# Side-chain edits in a minibinder against a plasmid stabilization protein

The target was a plasmid stabilization protein, or possibly one domain of it.

Target sequence: MKIAVVNFSGNTGKTTLSDSLLSPRMGGVRFAVETINAGASDDAAEIERLKGRQFGELSEILMTEDNAVVDVGASNVEDFFKYMGQFAGSHEEFDYFLVPTVSEKKQQADTINTIKTLAALGVPRSRILVVFNKVEIDDADDLPHTFAALMGFHELEKKFTLKRDAVIYSNEVFERLRALKTSIAAVVQDTTDYREQLRAAQDDAAKEQAKRMISVQRLAKSAWQNLDQVYATLFGKGK

The starting design was a 71-residue minibinder: MIREQLSSRAQLEAVIRRRRLRPFVTRDGEYLLIREDPDGVLFYALRPVEEAGRTTYELEMRLIPRSRIAR

Folding the sequences together gives this model.
């Protein structure tokens, strides 16, 4: 299964989807498309040609991969779509385009524009999936109100597949994982007995570290269960 | 820039063989992996990453203008 994670807007949690939802469950190769730092001064036309060559290479690599996740940085999504248009039919290498969204007005508008651009490139609605990310519990109870712009767009234009249960709840573990420079999969698989470490701690620093790890493990278990449910909702075998 | 995460040495070696990558040193002394095709040259930077007692690898496609290529 080959998935591109895209949104014109930043701060929608694309990296959470690639690193915590998709890669741990799909396996395969993970690609990140990031901002170019090509050494500032050079010929813009040469840089543009090199970007096109890199997209062509990515497309050829994907032809031979069984499983891949392509995480497209927000500042690169416009160029990524441009090259997909230039390489006619290259969107067919992806089984899905996964569009994470959050409830803020700007991000919903950018989500709508992302979906419109995918549709204009010829991506069928069955291959465009949305994940509602960073959702608070109270907002999940009234999802159609919380995401009113996106829901209205879906109702009128039907350009993506709507899965109302594809909701990733707000969880502070994702920030803690970034600070710890570790993955949710590693924390969930960690068999360290931090309660024993807490009992054995000889000073306040060791006690606080053990407490922090117990909390991280609890938050990670909850987030992992949520991610399991979202993955099954998006890609689970039909009933 | 396109960066690719590889999970093992075996996966890295398979990628190097399949993509026909070979060592290359830039004018600035950067050590890269390169593939020469009739329509252009691809440059990759390799970075090992230590994570939880395991080594993973980042393979990064670089944009290198002709002005930085030795010759």
């Amino acid at each position: 299964m080959k998935i591109a994670v895209v949104n014109f807007s930043g701060n929608t949690g694309k990296t959470t989807l690639s690193d915590s939802l998709l890669s741990p469950r799909m396996g395969g190769v993970r690609f990140a498309v990031e901002t170019i730092n090509a050494g500032a001064s050079d010929d813009a036309a040469e840089i543009e040609r090199l970007k096109g060559r890199q997209f062509g290479e990515l497309s050829e690599i994907l032809m031979t991969e069984d499983n891949a996740v392509v995480d497209v940085g927000a500042s690169n999504v416009e160029d990524f779509f441009k090259y997909m248009g230039q390489f006619a039919g290259s969107h067919e290498e992806f089984d899905y385009f996964l569009v994470p969204t959050v409830s803020e007005k700007k991000q919903q508008a950018d989500t709508i524009n992302t979906i419109k651009t995918l549709a204009a490139l010829g991506v069928p609605r069955s291959r465009i999936l949305v994940v509602f990310n960073k959702v608070e519990i109270d907002d999940a109870d009234d999802l159609p109100h919380t995401f009113a712009a996106l829901m209205g767009f879906h109702e009128l234009e039907k350009k993506f597949t709507l899965k109302r249960d594809a909701v990733i709840y707000s969880n502070e573990v994702f920030e803690r994982l970034r600070a710890l420079k570790t993955s949710i999969a590693a924390v969930v698989q960690d068999t360290t007995d931090y309660r024993e470490q807490l009992r054995a701690a000889q000073d306040d620093a060791a006690k606080e570290q053990a407490k922090r790890m117990i909390s991280v493990q609890r938050l990670a278990k909850s987030a992992w269960q949520n991610l399991d449910q979202v993955y099954a909702t998006l890609f689970g075998k039909g009933k | 820039m396109i960066r690719e995460q590889l999970s093992s040495r075996a996966q890295l070696e398979a990628v190097i063989r399949r993509r026909r990558l070979r060592p290359f040193v830039t004018r600035d002394g950067e050590y890269l992996l390169i593939r020469e095709d009739p329509d252009g040259v691809l440059f990759y930077a390799l970075r090992p990453v230590e994570e939880a007692g395991r080594t993973t690898y980042e393979l990064e496609m670089r944009l290198i203008p002709r002005s930085r290529i030795a010759r």

The site comprised a target strand, Val29 to Glu34, and a neighbouring helix bearing Arg53, Gln54, Glu57 and Ile61. The binder's first strand paired with the target strand, while its later strands and its helix faced the target helix. All structures and binding effects were computed, not measured, and may be mistaken. Each step was made on, and compared with, the best design so far, called the template. Edited residues always belong to the binder.

1. E4I replaced a glutamate lying against target Val29 and Phe31, and L63F a leucine touching target Ile36, Leu50 and Gln54. The result was a better predicted binder and became the template. Ile4 rested on Phe31 and Phe63 on target Arg53, while binder Leu6 gained contact with Val29. Removing a charge from a nonpolar patch plausibly helped, although neither edit was tested alone.

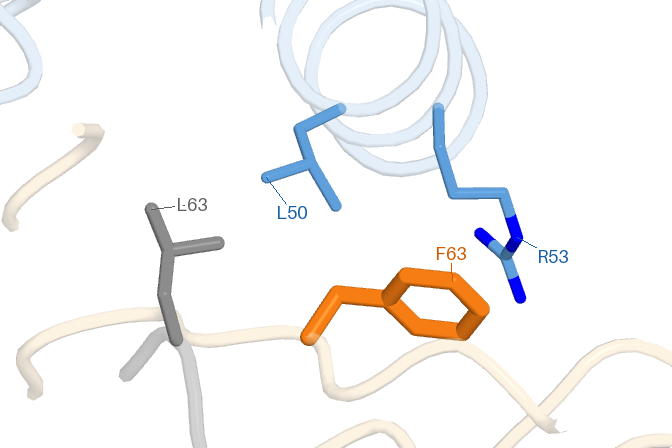
L63F near target Leu50 and Arg53, with the old binder laid onto the new pose, the old side chain gray, the new one orange and target residues blue. Here and below, any dashes link polar atoms that lie close in one sampled model; the text follows the consensus of the predictions, so the two can differ.

2. M1K and R3E altered two residues whose backbones paired with target Glu34 and Ala32, respectively; Arg3 also formed a salt bridge with Glu34. This variant was a far poorer predicted binder. It could not be placed reliably on the target. Glu3 may have repelled Glu34, though Lys1 could also have contributed.

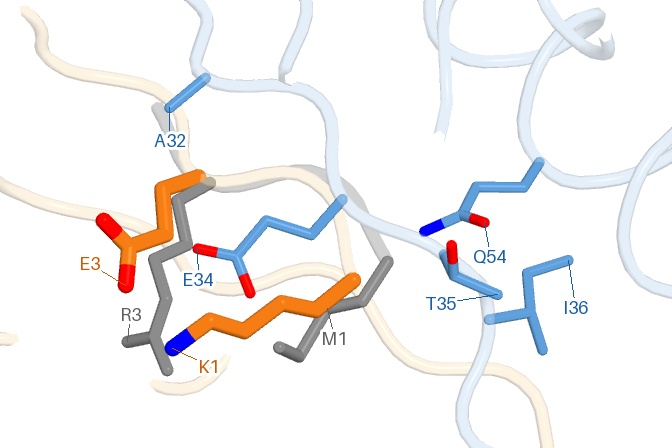
M1K and R3E with target Ala32, Glu34, Ile36 and Gln54.

3. L42F changed a fourth-strand leucine that lay against target Glu57. This single edit gave a better predicted binder and was carried forward. Phe42 reached target Arg53 as well as Glu57, and the backbone of binder Phe63 gained a hydrogen bond to target Gln54. The broad ring probably covered the aliphatic stems of the charged helix residues more fully than leucine had.

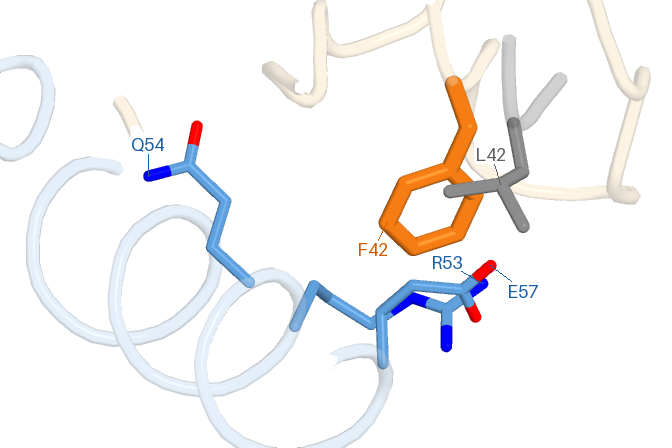
L42F with target Arg53, Gln54 and Glu57.

4. R35H replaced a third-strand arginine that formed a salt bridge with target Glu57 but also sat near the like-charged target Arg53. The variant was a poorer predicted binder. His35, shorter and mostly neutral, only grazed Glu57. The salt bridge was apparently worth more than any relief from repulsion.

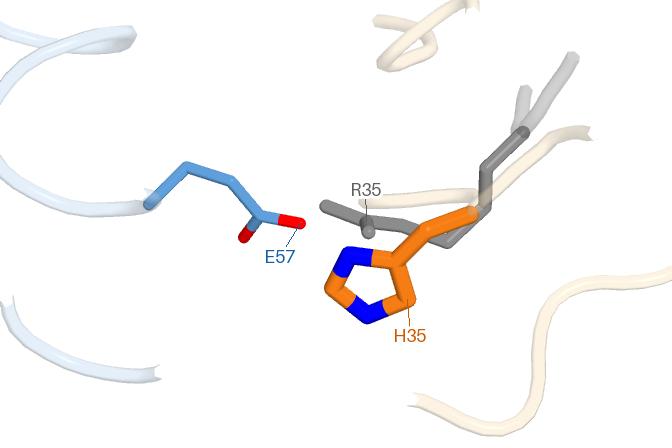
R35H with target Glu57.

5. R3W, R19I and R68H removed three arginines. Arg3 had been ion-paired with target Glu34, Arg19 with target Glu57 and Glu60, and Arg68 had merely brushed the region around target Glu46. Together they produced a much poorer predicted binder. Trp3 and His68 made hydrogen bonds to Glu34 and Glu46, and Ile19 kept a contact with target Ile61. These seemingly could not make up for the lost salt bridges to an acidic surface.

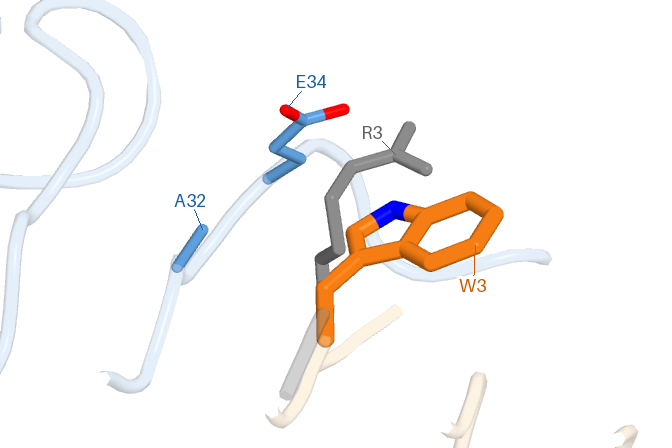
R3W with target Ala32 and Glu34.

6. I4F put a ring in place of the isoleucine resting on target Phe31. A poorer predicted binder resulted. Phe4 touched more of the target, reaching Val29 and Ile61 too, so the contacts did not readily explain the decline. The compact, β-branched isoleucine may simply have suited this paired strand better.

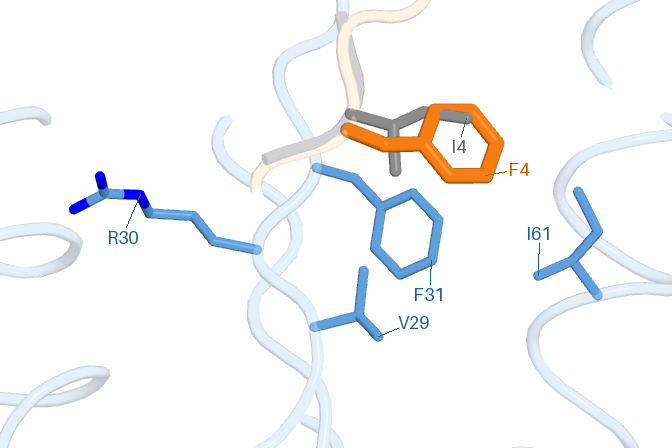
I4F with target Val29, Arg30, Phe31 and Ile61.

7. R3K changed the residue bridging to target Glu34, and I4Q the one against target Phe31. The pair made a far poorer predicted binder. Lys3 preserved both the salt bridge and the backbone pairing, whereas Gln4 set a polar amide against target Val29 and Phe31. Binder Arg19 also lost its bridge to target Glu57. Polarity at position 4 was the likelier cause, though it was not isolated.

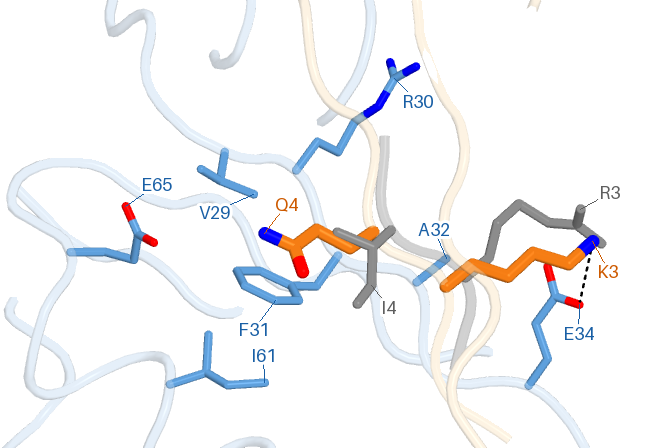
R3K and I4Q with target Val29, Phe31, Ala32 and Glu34.

8. Q5R replaced a glutamine that hydrogen-bonded to target Arg30, and F63L a ring lying across target Leu50, Arg53 and Gln54. This design was a poorer predicted binder. Arg5 kept the backbone pairing but brought a positive charge beside Arg30, while Leu63 retained the same neighbours as the ring. Repulsion, thinner coverage of the helix, or both could have been responsible.

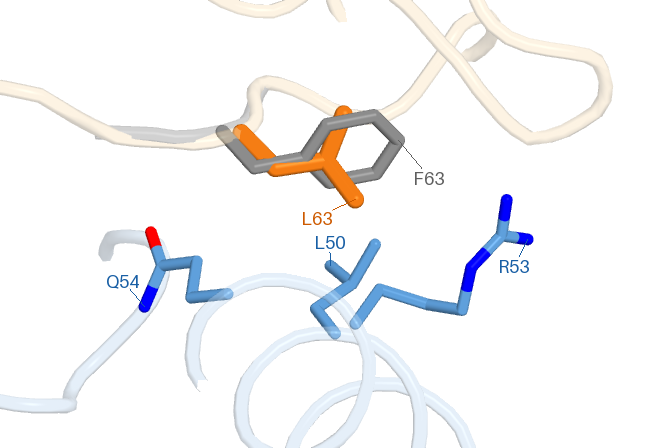
F63L with target Leu50, Arg53 and Gln54.

9. Q5Y altered the same partner of target Arg30, and D37E lengthened an aspartate that was ion-paired with target Arg53. The variant, a better predicted binder, became the template. Tyr5 lay along Arg30 with the backbone pairing intact but no side-chain hydrogen bond, and Glu37 kept the salt bridge. A less polar surface against the arginine, or a longer reach to Arg53, may have supplied the gain.

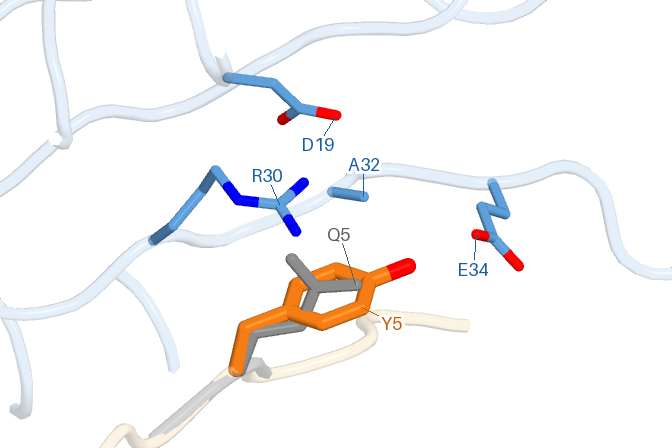
Q5Y with target Asp19, Arg30, Ala32 and Glu34.

10. L6Q replaced the leucine touching target Val29, and F42Y added a hydroxyl to the ring over target Arg53 and Glu57. What emerged was a far poorer predicted binder. No dependable model of the complex was obtained. Both edits made a nonpolar contact more polar, and either might have disrupted it.

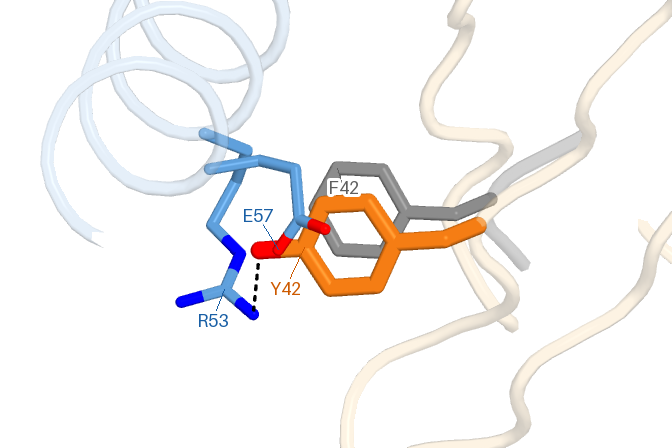
F42Y with target Arg53 and Glu57.

11. E37L removed an acid paired with target Arg53, and M61L changed a fifth-strand methionine lying against target Gln54 and Glu57. The design was a poorer predicted binder. Both leucines made only glancing contact with those partners, and binder Phe63 lost its hold on Gln54. Leucine presumably supplied neither the charge of glutamate nor the flexible reach of methionine.

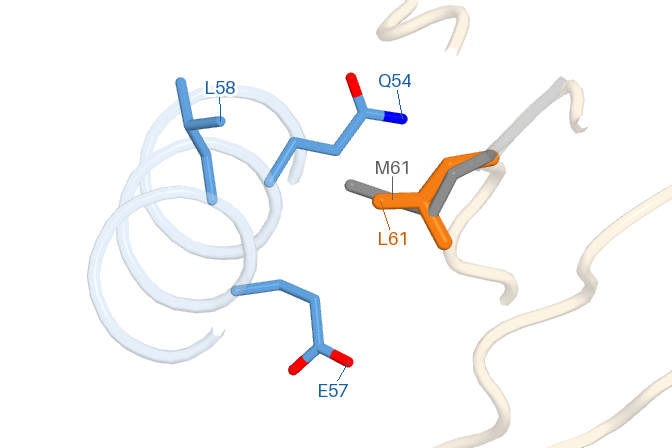
M61L with target Gln54, Glu57 and Leu58.

12. R3D reversed the charge paired with target Glu34, while E37R and D39N replaced the acids paired with target Arg53. These edits yielded a much poorer predicted binder. Its position on the target was uncertain. In the template's arrangement, Asp3 and Arg37 would each have faced a like charge, which probably undermined both parts of the site.

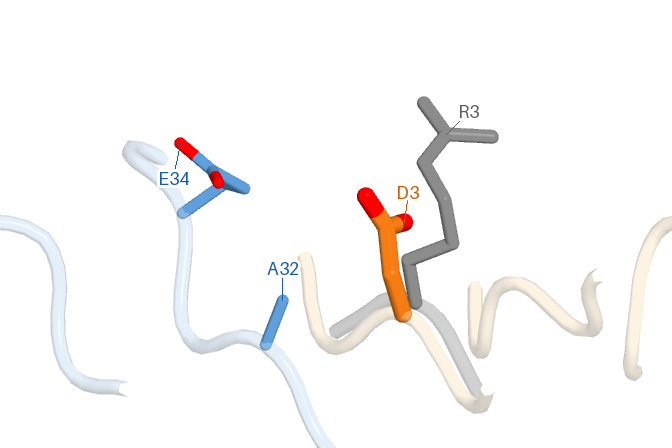
R3D with target Ala32 and Glu34.

13. M1I changed the methionine against target Glu34 and Ile36, F42Y the ring over target Arg53 and Glu57, and Y44W a tyrosine hydrogen-bonded to Glu57. The combination was a far poorer predicted binder. Ile1 kept its backbone pairing but no longer leaned on Glu34. Tyr42 gained hydrogen bonds to Arg53, and Trp44 reached target Ile61 but lost the bond to Glu57. That loss may have mattered, although such mixed changes left the size of the decline unexplained.

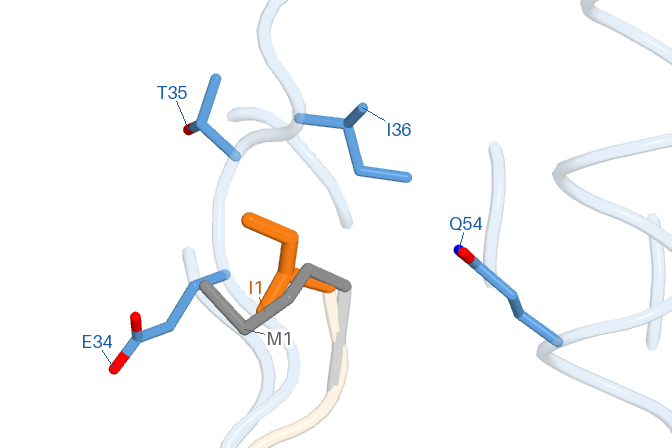
M1I with target Glu34, Thr35, Ile36 and Gln54.

14. Y5L replaced the ring beside target Arg30, while V25G and F43Q changed strand residues that had no persistent contact with the target. The outcome was a better predicted binder, and all three edits were kept. Leu5 paired with and lay along Arg30 as tyrosine had, and Gly25 and Gln43 remained off the interface. The contacts did not explain the gain, which may have arisen within the binder's own fold.

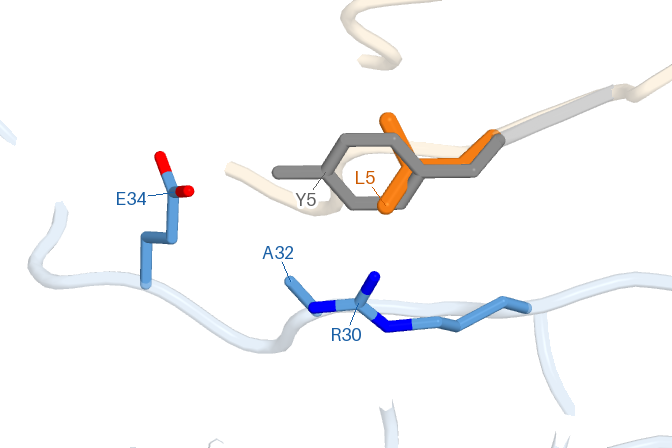
Y5L with target Arg30, Ala32 and Glu34.

15. R35F and Y44Q replaced residues that held target Glu57 by a salt bridge and a hydrogen bond, and F63L shrank the side chain over target Leu50, Arg53 and Gln54. This gave a far poorer predicted binder. The modelling did not settle on a trustworthy placement. Disturbing the grip on Glu57 while reducing nearby packing probably left the helix poorly anchored.

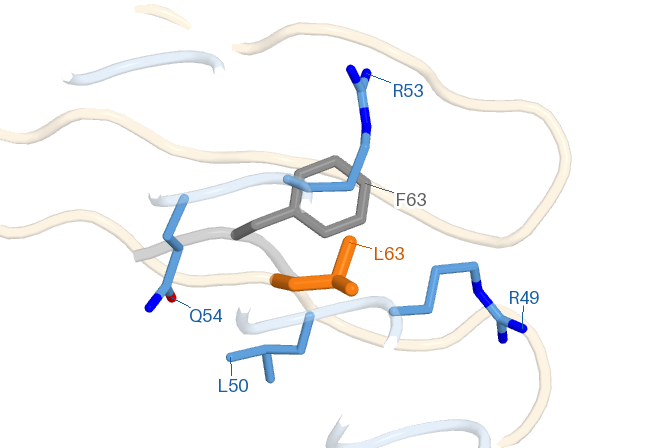
F63L near target Leu50, Arg53 and Gln54, with the variant laid onto the earlier design's pose.

16. I2Y altered an isoleucine nestled among target Phe31, Gln54 and Leu58, and F42S removed the ring over target Arg53 and Glu57. The variant was a much poorer predicted binder. Tyr2 touched target Val33 and Leu58 instead, and Ser42 scarcely reached the helix. Lost coverage at position 42 would fit step 3, but tyrosine may also have been too bulky between the target's strand and helix.

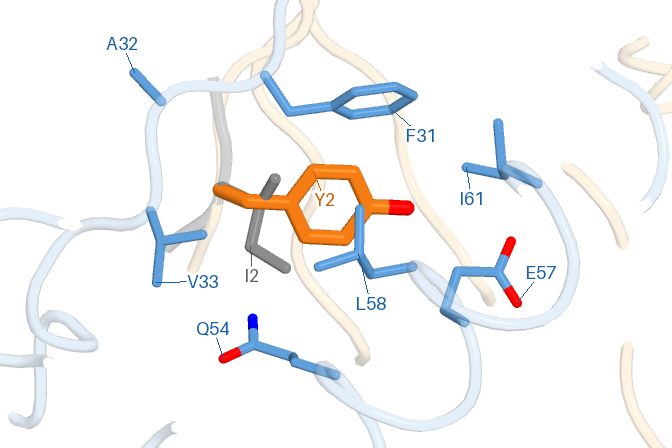
I2Y with target Phe31, Val33, Gln54 and Leu58.

17. R35K and Y44F made conservative changes to the residues that held target Glu57 by a salt bridge and a hydrogen bond. They produced a poorer predicted binder. Lys35 kept the salt bridge, and Phe44 still lay against Glu57 but could not hydrogen-bond to it. The missing hydroxyl was a plausible cause, though lysine may also have been an imperfect substitute for arginine.

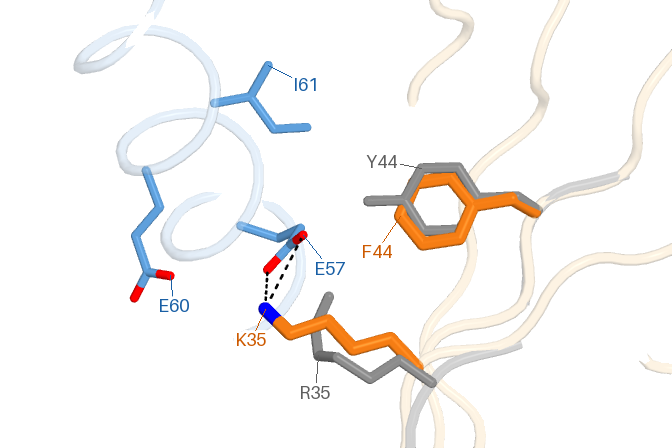
Y44F and R35K with target Glu57, Glu60 and Ile61.

18. S7N and A52G changed two loop residues, neither in sustained contact with the target. The result was a comparable predicted binder, and the template stayed as it was. Asn7 just brushed target Gly28 and Gly52 made no lasting contact, so both probably lay too far out to matter much.

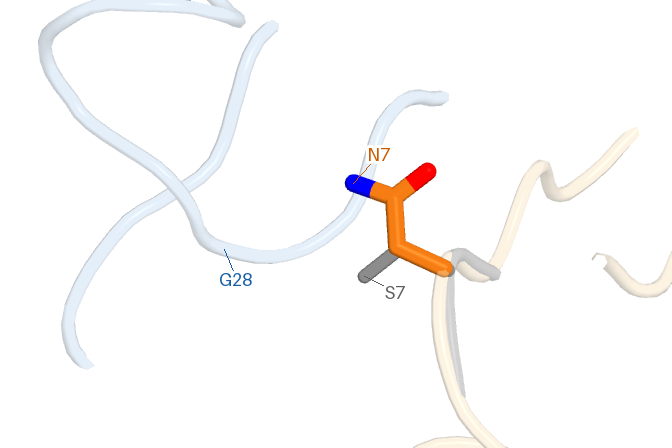
S7N with target Gly28.

The best design overall came from step 14 and carried E4I, Q5L, V25G, D37E, L42F, F43Q and L63F. It was a far better predicted binder than the starting design, with a confidently modelled interface.

Final sequence: MIRILLSSRAQLEAVIRRRRLRPFGTRDGEYLLIREEPDGVFQYALRPVEEAGRTTYELEMRFIPRSRIAR

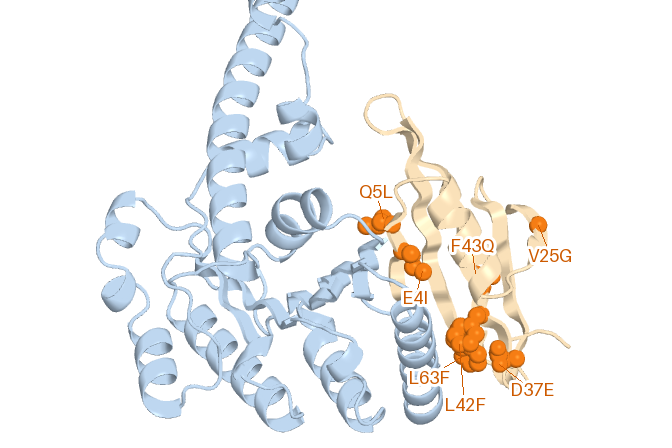
The final complex, with the target pale blue, the binder pale orange and side chains differing from the start shown as orange spheres.

## What the predictions favored

Along the target strand, the predictions favored backbone pairing through binder positions 1, 3 and 5. Binder Ile2, Ile4 and Leu6 covered the nonpolar patch of target Val29, Phe31 and Leu58. Position 3 suited a positive side chain facing target Glu34, and position 5 an uncharged, largely nonpolar one beside target Arg30.

On the target helix, they favored phenylalanine at binder positions 42 and 63, with Met61 alongside. Target Glu57 was best met by binder Arg19, Arg35 and the hydroxyl of Tyr44, and target Arg53 by acids at binder positions 37 and 39.

The features to avoid were like charges facing target Arg30, Glu34 or Arg53, polar side chains at binder positions 4, 6 and 42, a bulky ring at position 4, and loss of the polar partners of Glu57. Only L42F, R35H and I4F were tested singly, so the other preferences were inferred from combined edits.